# Antibody substitutions against a glycosyl hydrolase family 2 sugar binding domain-containing protein from Planctomycetota

Target sequence: MDRHRIYLRQPWIVSESREGKILQRRFHTPSGLTDRSRVWLILESVPAPADVQLNGRMISLEENRPNGGDQSVYRADITDLLDTSSNLVIIRFHFREASSQFGSVRKGSEELPGVGGKVYLEIWET

Starting Fv, numbered sequentially along each chain: VH: EVQLVESGGGLIQPGGSLRLSCSASEFTFSNSIMTWVRQAPGKGLEWVSIIFYGGNTNYADSVKGRFSISRDDSRNTLYLQMNSLRAEDTAVYYCAREHLGDDPESVDFALGIWGQGTMVTVSS VL: QSALTQPPSASGSPGQSVTISCTGTRSDVGDYNYLSWYQQHPGKAPKLIISEVSKRPSGVPARFSGSKSGNRASLTVSGLQTEDEADYYCSSYDLWSNKGVFGTGTKVTVL

The two are predicted to dock like this:
């Protein structure tokens, strides 16, 4: 099984709502996808996300390995939700008290600003 | 120069249906978030409906269940199907394209390009 | 909910400044930068003049500026000119309901 990762690196647009922190990013659909390709959205080492929205559609994440709170992985198969070209992902975190020590703001960083952790696409060929 | 042109407005009785069209020159709709906005005579602007990349949609509560936004990327055309029309739906209807700002990684949800509008009158 | 609240009118003499307020909730204005301003002359389509609170799209004169503080956004037209006589609308977008909202509108008169 052949797979690779595409990180959704900074910049992310960060805002606060009354219900937590909200992060927004546009991304291009990966090139070279076939009808055997599966694309997973992966949130790694993040607080439990409250809501995730792709292209205006709320999506559900599965949690794979809670390790006593040090490493959390949340994921969804988004293959059938991708546009042919452009996509918009929006993530809200319940946790309003995420430390500003996490997720420093730095262009090109894999780290989510103000939250910490990473978001990437994982492409699987079956 | 990018232009949007609405059509399909007219006079209709309450309970009737109309389909509005919005045609674009010089760009491909498939890469754009599109919005319908209406304005009743002498009144302010009212947000009506949005369509995202990938075809997901949403509606103002006042039209939900009666109106349907769609697009045909092969024809480069946006549609608003309006059913069960009411007198309060009387308005000029504008289509609008998302603003393409300087930051390619984000969407600002502003409406950068507007058509000239098409008038819908719902009256007995 | 909720149209964003704007004063129904504002006026100024040529060369003066006019400031229009746009007041909403925290979820409409305070929490987000998805706030834009539109100018509409009679019988014409609206035109985007400010995006992201304070950014001017290409071709918009520098005399238009935007800002926000708390749940209030402001559009300022400095060096007022006769062609600035128009209706002005603010707008914001709620990410989770995926709905836009417009302000109630302000008619600017140039005296």
């Amino acid at each position: 099984m052949d797979r690779h990762r595409i990180y959704l690196r900074q910049p992310w647009i960060v805002s606060e709502s009354r219900e937590g922190k909200i992060l927004q990013r546009r991304f291009h659909t990966p090139s070279g996808l076939t009808d055997r390709s599966r694309v997973w959205l992966i949130l790694e080492s993040v607080p439990a996300p409250a809501d995730v929205q792709l292209n205006g559609r709320m999506i559900s994440l599965e949690e794979n390995r809670p390790n006593g709170g040090d490493q959390s992985v949340y994921r969804a198969d988004i293959t059938d939700l991708l546009d042919t070209s452009s996509n918009l992902v929006i993530i809200r975190f319940h946790f309003r008290e995420a430390s500003s020590q996490f997720g420093s703001v730095r262009k090109g960083s894999e780290e989510l600003p103000g939250v910490g952790g990473k978001v990437y696409l994982e492409i699987w060929e079956t | 120069e990018v232009q949007l042109v609405e059509s399909g407005g007219g006079l209709i009785q309450p309970g009737g249906s109309l389909r509005l069209s919005c045609s674009a020159s010089e760009f491909t709709f498939s890469n754009s978030i599109m919005t319908w906005v209406r304005q009743a005579p002498g009144k302010g602007l009212e947000w009506v409906s949005i369509i995202f990349y990938g075809g997901n949609t949403n509606y103002a509560d006042s039209v939900k269940g009666r109106f349907s936004i769609s697009r045909d990327d092969s024809r480069n055309t946006l549609y608003l199907q309006m059913n069960s029309l009411r007198a309060e739906d009387t308005a000029v209807y504008y289509c609008a394209r998302e603003h393409l700002g300087d930051d390619p990684e984000s969407v600002d949800f502003a409406l950068g390009i507007w058509g000239q509008g098409t008038m819908v009158t719902v009256s007995s | 909910q909720s149209a964003l609240t704007q004063p129904p009118s504002a006026s100024g003499s040529p060369g003066q400044s006019v400031t229009i307020s746009c007041t909403g909730t925290r979820s409409d204005v305070g929490d987000y930068n998805y706030l834009s301003w539109y100018q509409q002359h009679p019988g014409k389509a609206p035109k985007l003049i400010i995006s992201e609170v304070s950014k001017r799209p290409s071709g918009v004169p520098a005399r238009f500026s935007g800002s926000k503080s708390g749940n209030r956004a402001s559009l300022t037209v400095s060096g007022l000119q006769t062609e600035d006589e128009a209706d002005y609308y603010c707008s914001s977008y709620d990410l989770w309901s995926n709905k836009g909202v417009f302000g109630t509108g302000t008619k600017v008169t140039v005296l």

All structures and binding effects here were predicted by computation, not measured.

## Round 1: VH F52→M and VL W96→F

VH F52→M with VL W96→F came out behind the starting design in the prediction. VH F52, in CDR-H2, had rested against target N55 and G56, while VL W96, in CDR-L3, had covered target I22, D51, Q53, M58, I90 and R92. Phenylalanine may have been too small for that broad patch, but the variant could not be placed reliably, and the starting design was kept.

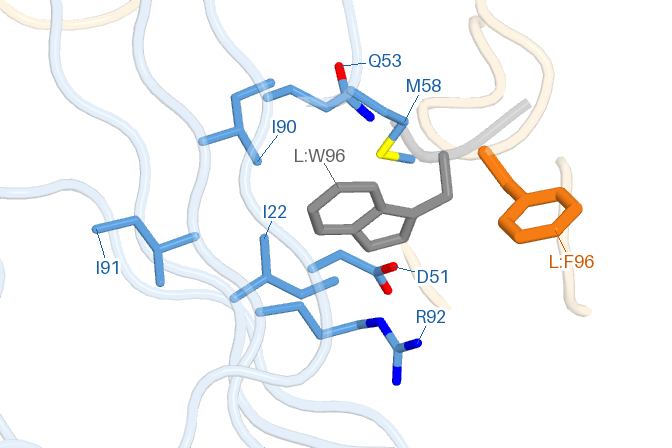
VL W96→F near target I22, M58, I90 and R92, with the old side chain gray, the new one orange and the target blue. Throughout, dashed lines are the polar contacts of just the one model drawn; some don't hold up in repeat predictions, and the text doesn't count them.

## Round 2: VH F109→I and VL D31→T

Computed binding went down sharply with VH F109→I and VL D31→T. VH F109, in CDR-H3, had only grazed target Q24 and L88. VL D31, in CDR-L1, had lain against target S17 and hydrogen-bonded to the R18 backbone. Threonine might not have reproduced that bond, though the modelled complex was too uncertain to tell.

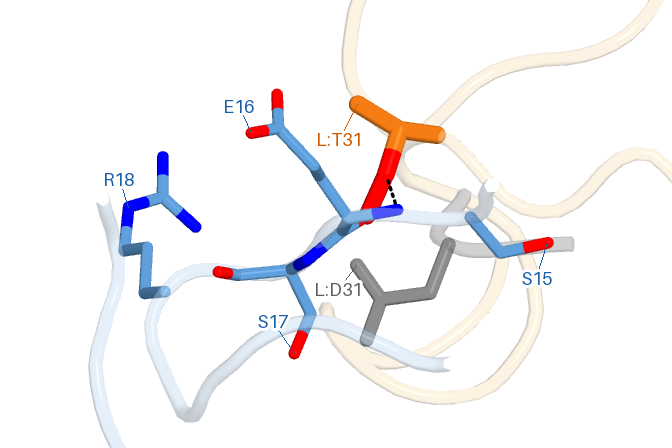
VL D31→T beside target S17 and R18.

## Round 3: VH F52→M and VH Y53→L

The calculation disfavored VH F52→M combined with VH Y53→L. Y53 had hydrogen-bonded to target R26 and nestled against D83, S86, N87 and L88. No dependable binding geometry emerged, but removing neighboring rings plausibly cost CDR-H2 its flat contact surface.

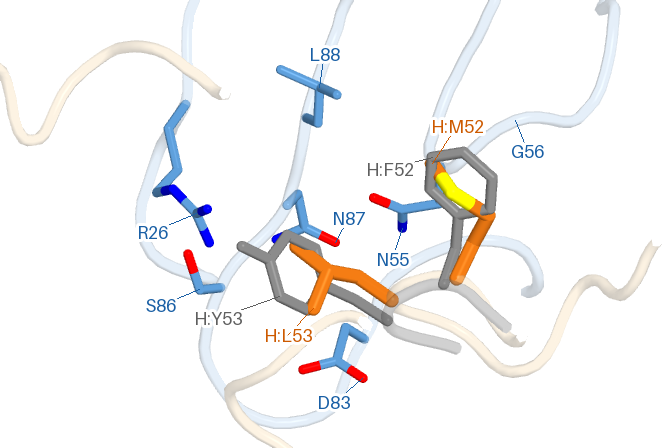
VH F52→M and Y53→L near target R26, N55, G56 and L88.

## Round 4: VH Y53→F and VH F109→Y

VH Y53→F plus VH F109→Y was expected to reduce affinity greatly. The first removed the hydroxyl available to target R26, and the second added one near target Q24 and L88. Either could have mattered, since the variant's position on the target was unresolved.

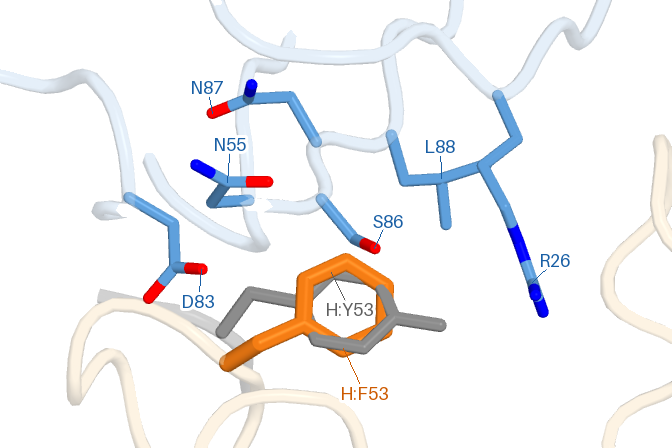
VH Y53→F near target R26, D83 and L88, with the variant laid onto the earlier design's pose.

## Round 5: VH Y53→N and VH V107→I

Pairing VH Y53→N with VH V107→I was predicted to be harmful. V107, in CDR-H3, had touched target L88 and bonded to Q24 through its own backbone. Isoleucine added bulk there, while asparagine gave up the ring at 53. Crowding and lost packing were both possible, with no trustworthy model to decide.

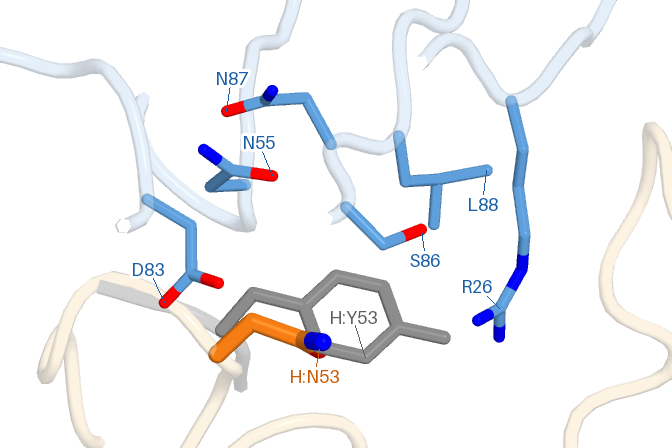
VH Y53→N near target R26, D83, N87 and L88.

## Round 6: VH V107→N and VL Y34→Q

VH V107→N and VL Y34→Q left computed binding about unchanged. N107 lost the contact with target L88 but kept the backbone bond to Q24, and VL Q34, in CDR-L1, hydrogen-bonded to Q24 as the tyrosine had. VH P104 gained a backbone bond to target R26, while VL D31 lost its bond to target R18. Preserving the bonds to Q24 may have made the pair tolerable, but the starting design remained the best design so far.

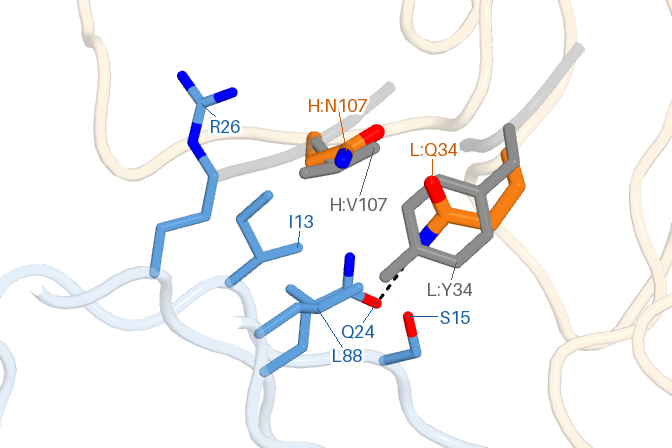
VH V107→N and VL Y34→Q around target Q24 and L88.

## Round 7: VL Y34→N and VL E52→M

VL Y34→N with VL E52→M came out ahead in the prediction. The shorter N34 lost the hydrogen bond to target Q24, only brushing it and S15. In CDR-L2, E52 had made no lasting contact, whereas M52 reached target I13, a natural partner for a nonpolar side chain.

VH Y53 and V107 also settled against target R26, and VH P104 bonded to it through its backbone, although VL L95 left target I90. The added packing may have outweighed the losses. Both substitutions were carried forward.

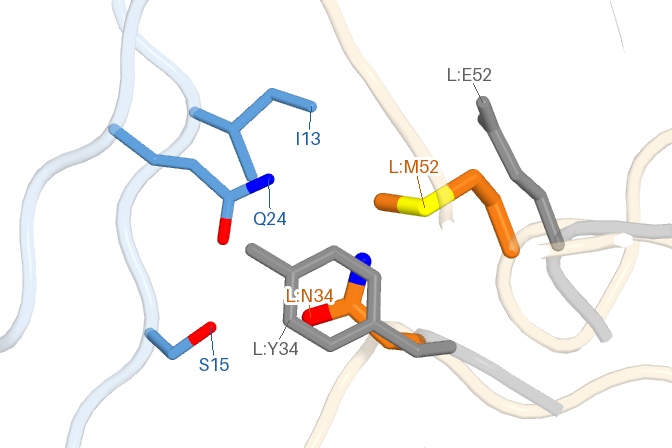
VL Y34→N and E52→M near target I13, S15 and Q24.

## Round 8: VH Y53→F and VH N56→T

Against the new best design so far, computed binding went down with VH Y53→F and VH N56→T. F53 kept most of the tyrosine's packing but exchanged target D83 for N55. In CDR-H2, T56 retained a hydrogen bond to the target N55 backbone and touched G56, but lost the asparagine's bonding and packing with R57. That loss may have contributed, as may the broken bond between VH P104 and target R26.

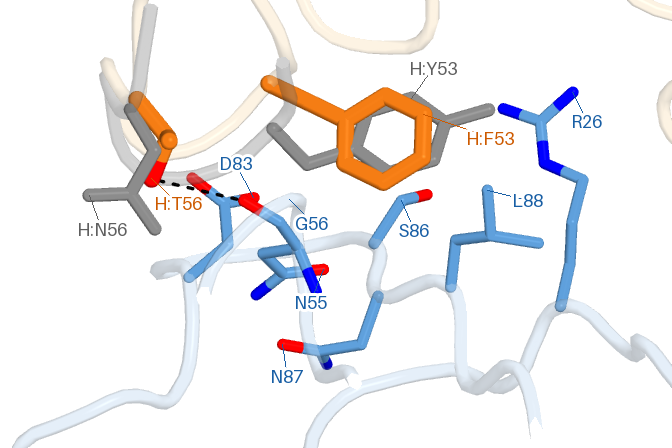
VH Y53→F and N56→T near target N55, G56, D83 and L88.

## Round 9: VH F52→Y and VH Y53→F

VH F52→Y together with VH Y53→F was strongly disfavored by the calculation. Both rings kept their target neighbors, so local contacts did not explain the drop. Farther away, VH P104 lost its bond to target R26 and VH E105 left R25, while VL R26 gained a salt bridge to target E19.

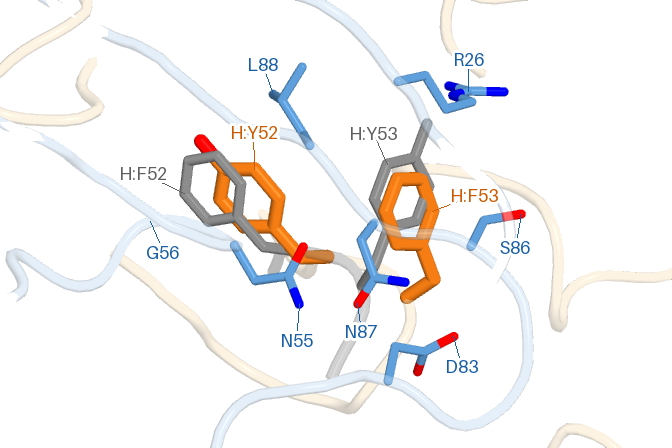
VH F52→Y and Y53→F near target R26, N55, G56 and L88.

## Round 10: VH N31→S and VH F109→M

VH N31→S and VH F109→M were together expected to enhance affinity. Both loosened their own contacts: S31, in CDR-H1, gave up a hydrogen bond to target S85, and M109 only skimmed target L88, where phenylalanine had packed.

Elsewhere, salt bridges formed from VH D103 to target K107 and from VL R26 to target E19. VL L95 returned to target I90, though VL N98 lost its bond to Q53. The smaller or more flexible side chains perhaps let the Fv settle differently. This became the best design so far.

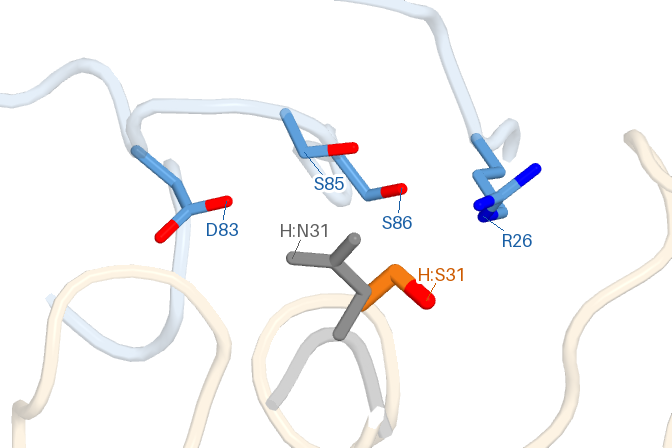
VH N31→S near target R26, S85 and S86.

## Round 11: VH Y53→S and VH V107→I

With VH Y53→S and VH V107→I, the design fell far behind in the prediction. Serine was probably too short to replace a ring spanning target N55, D83 and S86 to L88, and isoleucine may have crowded target R26 and L88. Both ideas stayed tentative because no reliable complex was obtained.

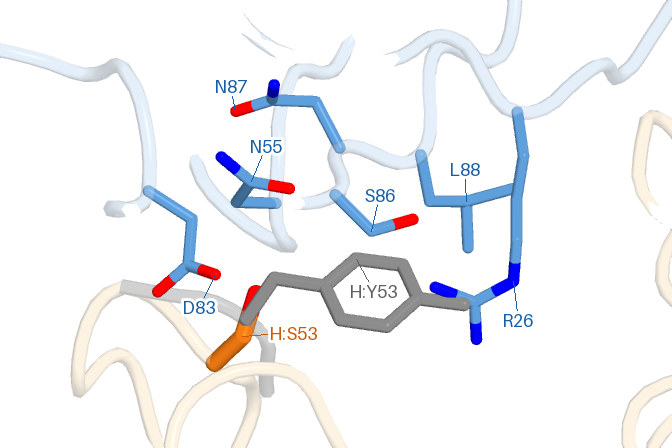
VH Y53→S near target N55, D83, S86 and L88.

## Round 12: VH D103→G and VL Y32→F

The combination of VH D103→G and VL Y32→F was predicted to be harmful. In CDR-L1, F32 leaned on target I22 just as the tyrosine had. In CDR-H3, however, glycine lost both the packing on target P11 and the salt bridge to K107. That seemed the likelier cost, despite VL N98 regaining its bond to target Q53.

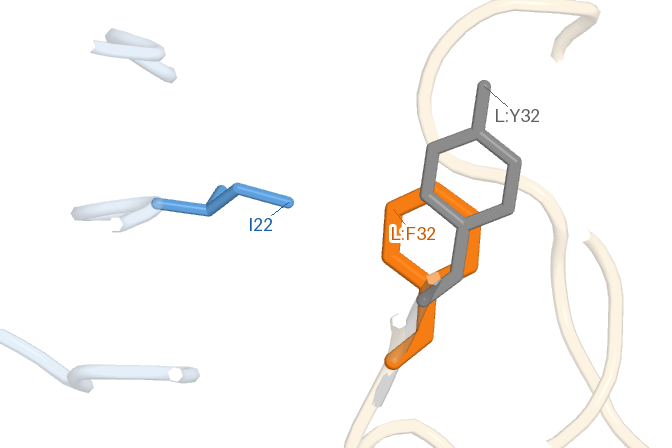
VL Y32→F against target I22.

## Round 13: VH Y53→F and VL L95→N

Computed binding dropped steeply for VH Y53→F with VL L95→N. L95, in CDR-L3, had packed against target I90 and bonded to Q53 through its backbone. A polar amide would be a poor partner for isoleucine, but the binding geometry was uncertain and the missing hydroxyl at VH 53 could also have mattered.

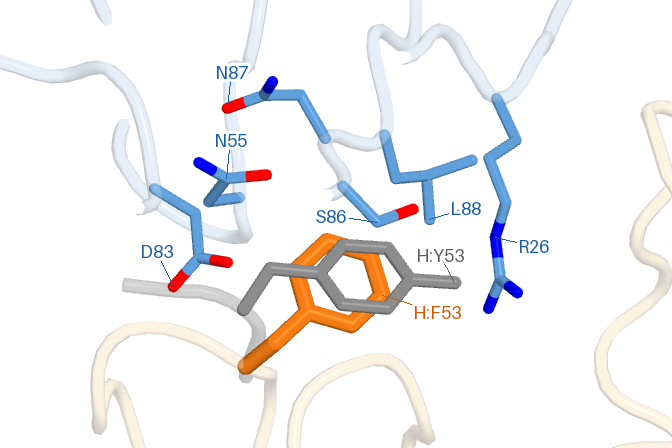
VH Y53→F near target N55, D83, N87 and L88.

## Round 14: VH Y53→L and VL D31→N

The calculation heavily disfavored VH Y53→L with VL D31→N. N31 removed a negative charge close to target E19 and touched S17, seemingly a benign change. L53, however, no longer reached target N55 or L88, and VH E105 slipped off target P11 and R25. The lost packing may have outweighed new bonds from VH S31 and E98 to target R26.

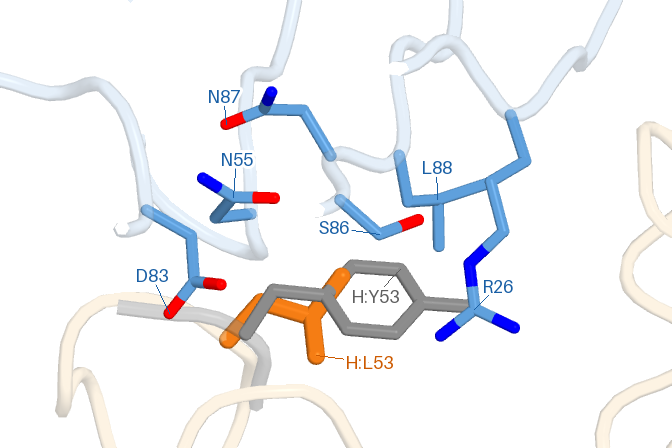
VH Y53→L near target N55, D83, N87 and L88.

## Round 15: VH F52→N and VH D103→W

VH F52→N plus VH D103→W was expected to reduce affinity substantially. N52 made only faint contact with target N55 and G56, and hydrogen bonds from VH N56 and VL N98 to that loop's backbone disappeared. W103 packed on target P11 and K107 but could not form the salt bridge. VL M52 also left target I13, so the loss probably had several sources.

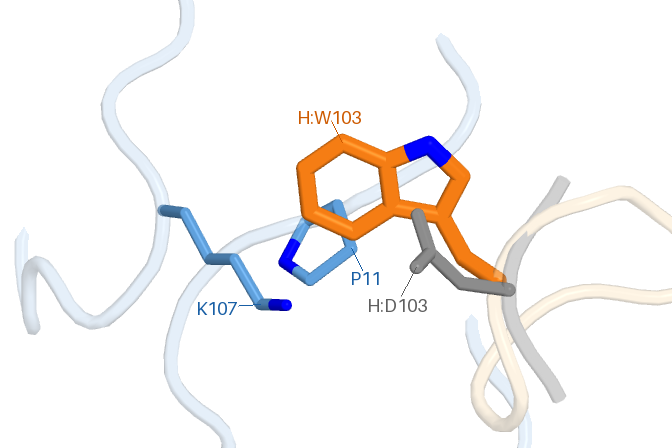
VH D103→W beside target P11 and K107.

## Round 16: VH P104→W and VL D94→N

Computed binding went up with VH P104→W and VL D94→N. Proline had by then only grazed target R26, whereas W104 lay against R26, F27 and H28 and bonded to R26 through its backbone. A broad indole suits such aromatic and arginine neighbors.

VL 94, in CDR-L3, had no persistent target contact before or after, so tryptophan was the likelier contributor, though it was not tested alone. VH Y53 and N56 lost contacts with target N55. Both substitutions joined the best design so far.

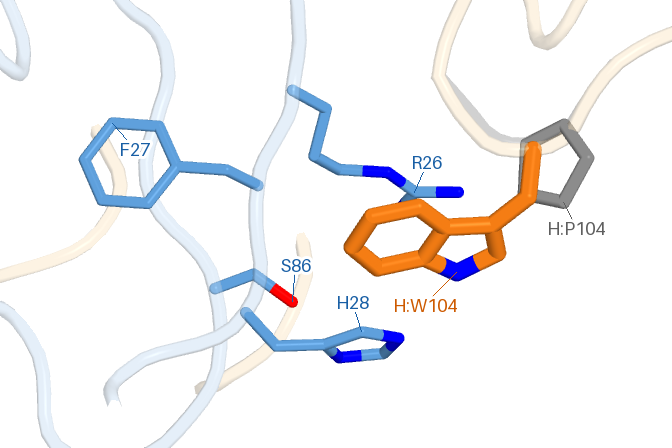
VH P104→W against target R26, F27 and H28.

## Round 17: VH D103→V and VH E105→Y

VH D103→V with VH E105→Y came out behind in the prediction. V103 lost the salt bridge to target K107 and scarcely reached P11. Y105 kept the backbone-to-backbone bond with target R26 and the packing on R25, but left P11. VH W104 also lost its bond to target R26, although VH S31 and Y53 gained bonds there. Removing two acids from this basic patch plausibly hurt.

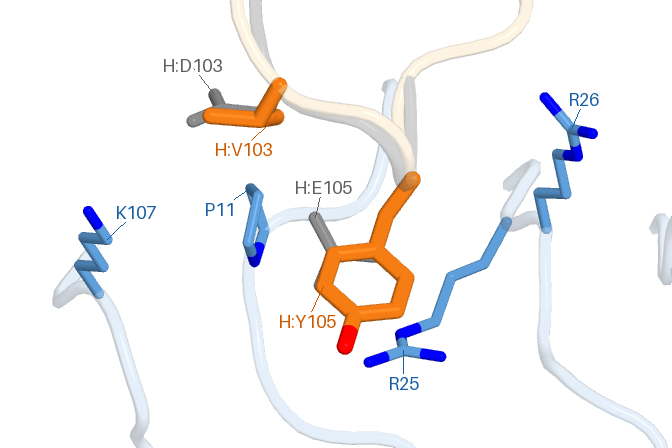
VH D103→V and E105→Y near target P11, R25, R26 and K107.

## The final design and what this target wants

The round 16 design was the best overall, far ahead of the start in the prediction and with a confidently modelled interface. It carried VH N31→S, P104→W and F109→M, plus VL Y34→N, E52→M and D94→N.

Final sequence: VH: EVQLVESGGGLIQPGGSLRLSCSASEFTFSSSIMTWVRQAPGKGLEWVSIIFYGGNTNYADSVKGRFSISRDDSRNTLYLQMNSLRAEDTAVYYCAREHLGDDWESVDMALGIWGQGTMVTVSS VL: QSALTQPPSASGSPGQSVTISCTGTRSDVGDYNNLSWYQQHPGKAPKLIISMVSKRPSGVPARFSGSKSGNRASLTVSGLQTEDEADYYCSSYNLWSNKGVFGTGTKVTVL

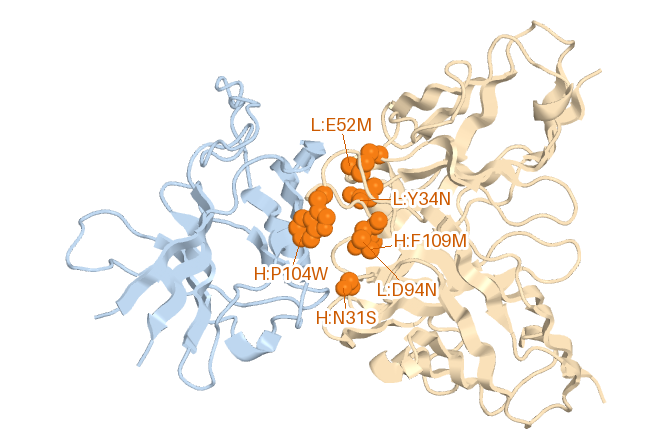
The whole final complex, with the target pale blue, the binder pale orange and side chains that differ from the start as orange spheres.

Substitutions always came in pairs, so single-position preferences remained inferences. In CDR-H3, the predictions favored an acid at VH 103 facing target K107, a large aromatic at VH 104 over target R26 to H28, and backbone bonds from VH E105 and V107 to target R26 and Q24. In CDR-H2, they favored keeping VH F52 on target N55 and G56, VH Y53 against D83 and S86 to L88, and VH N56 beside R57.

On the light chain, they favored retaining hydrophobic bulk at VL L95 and W96 over the target's I22, M58 and I90 patch. VL 34 accepted an amide, with N34 hydrogen-bonding to target Q24 in the final model. VL M52's contact with target I13 did not persist, making it a less certain requirement.

The changes to avoid, according to the calculation, were replacing VH F52 or D103 and, most consistently, VH Y53: every pair that altered this tyrosine came out behind, even with phenylalanine.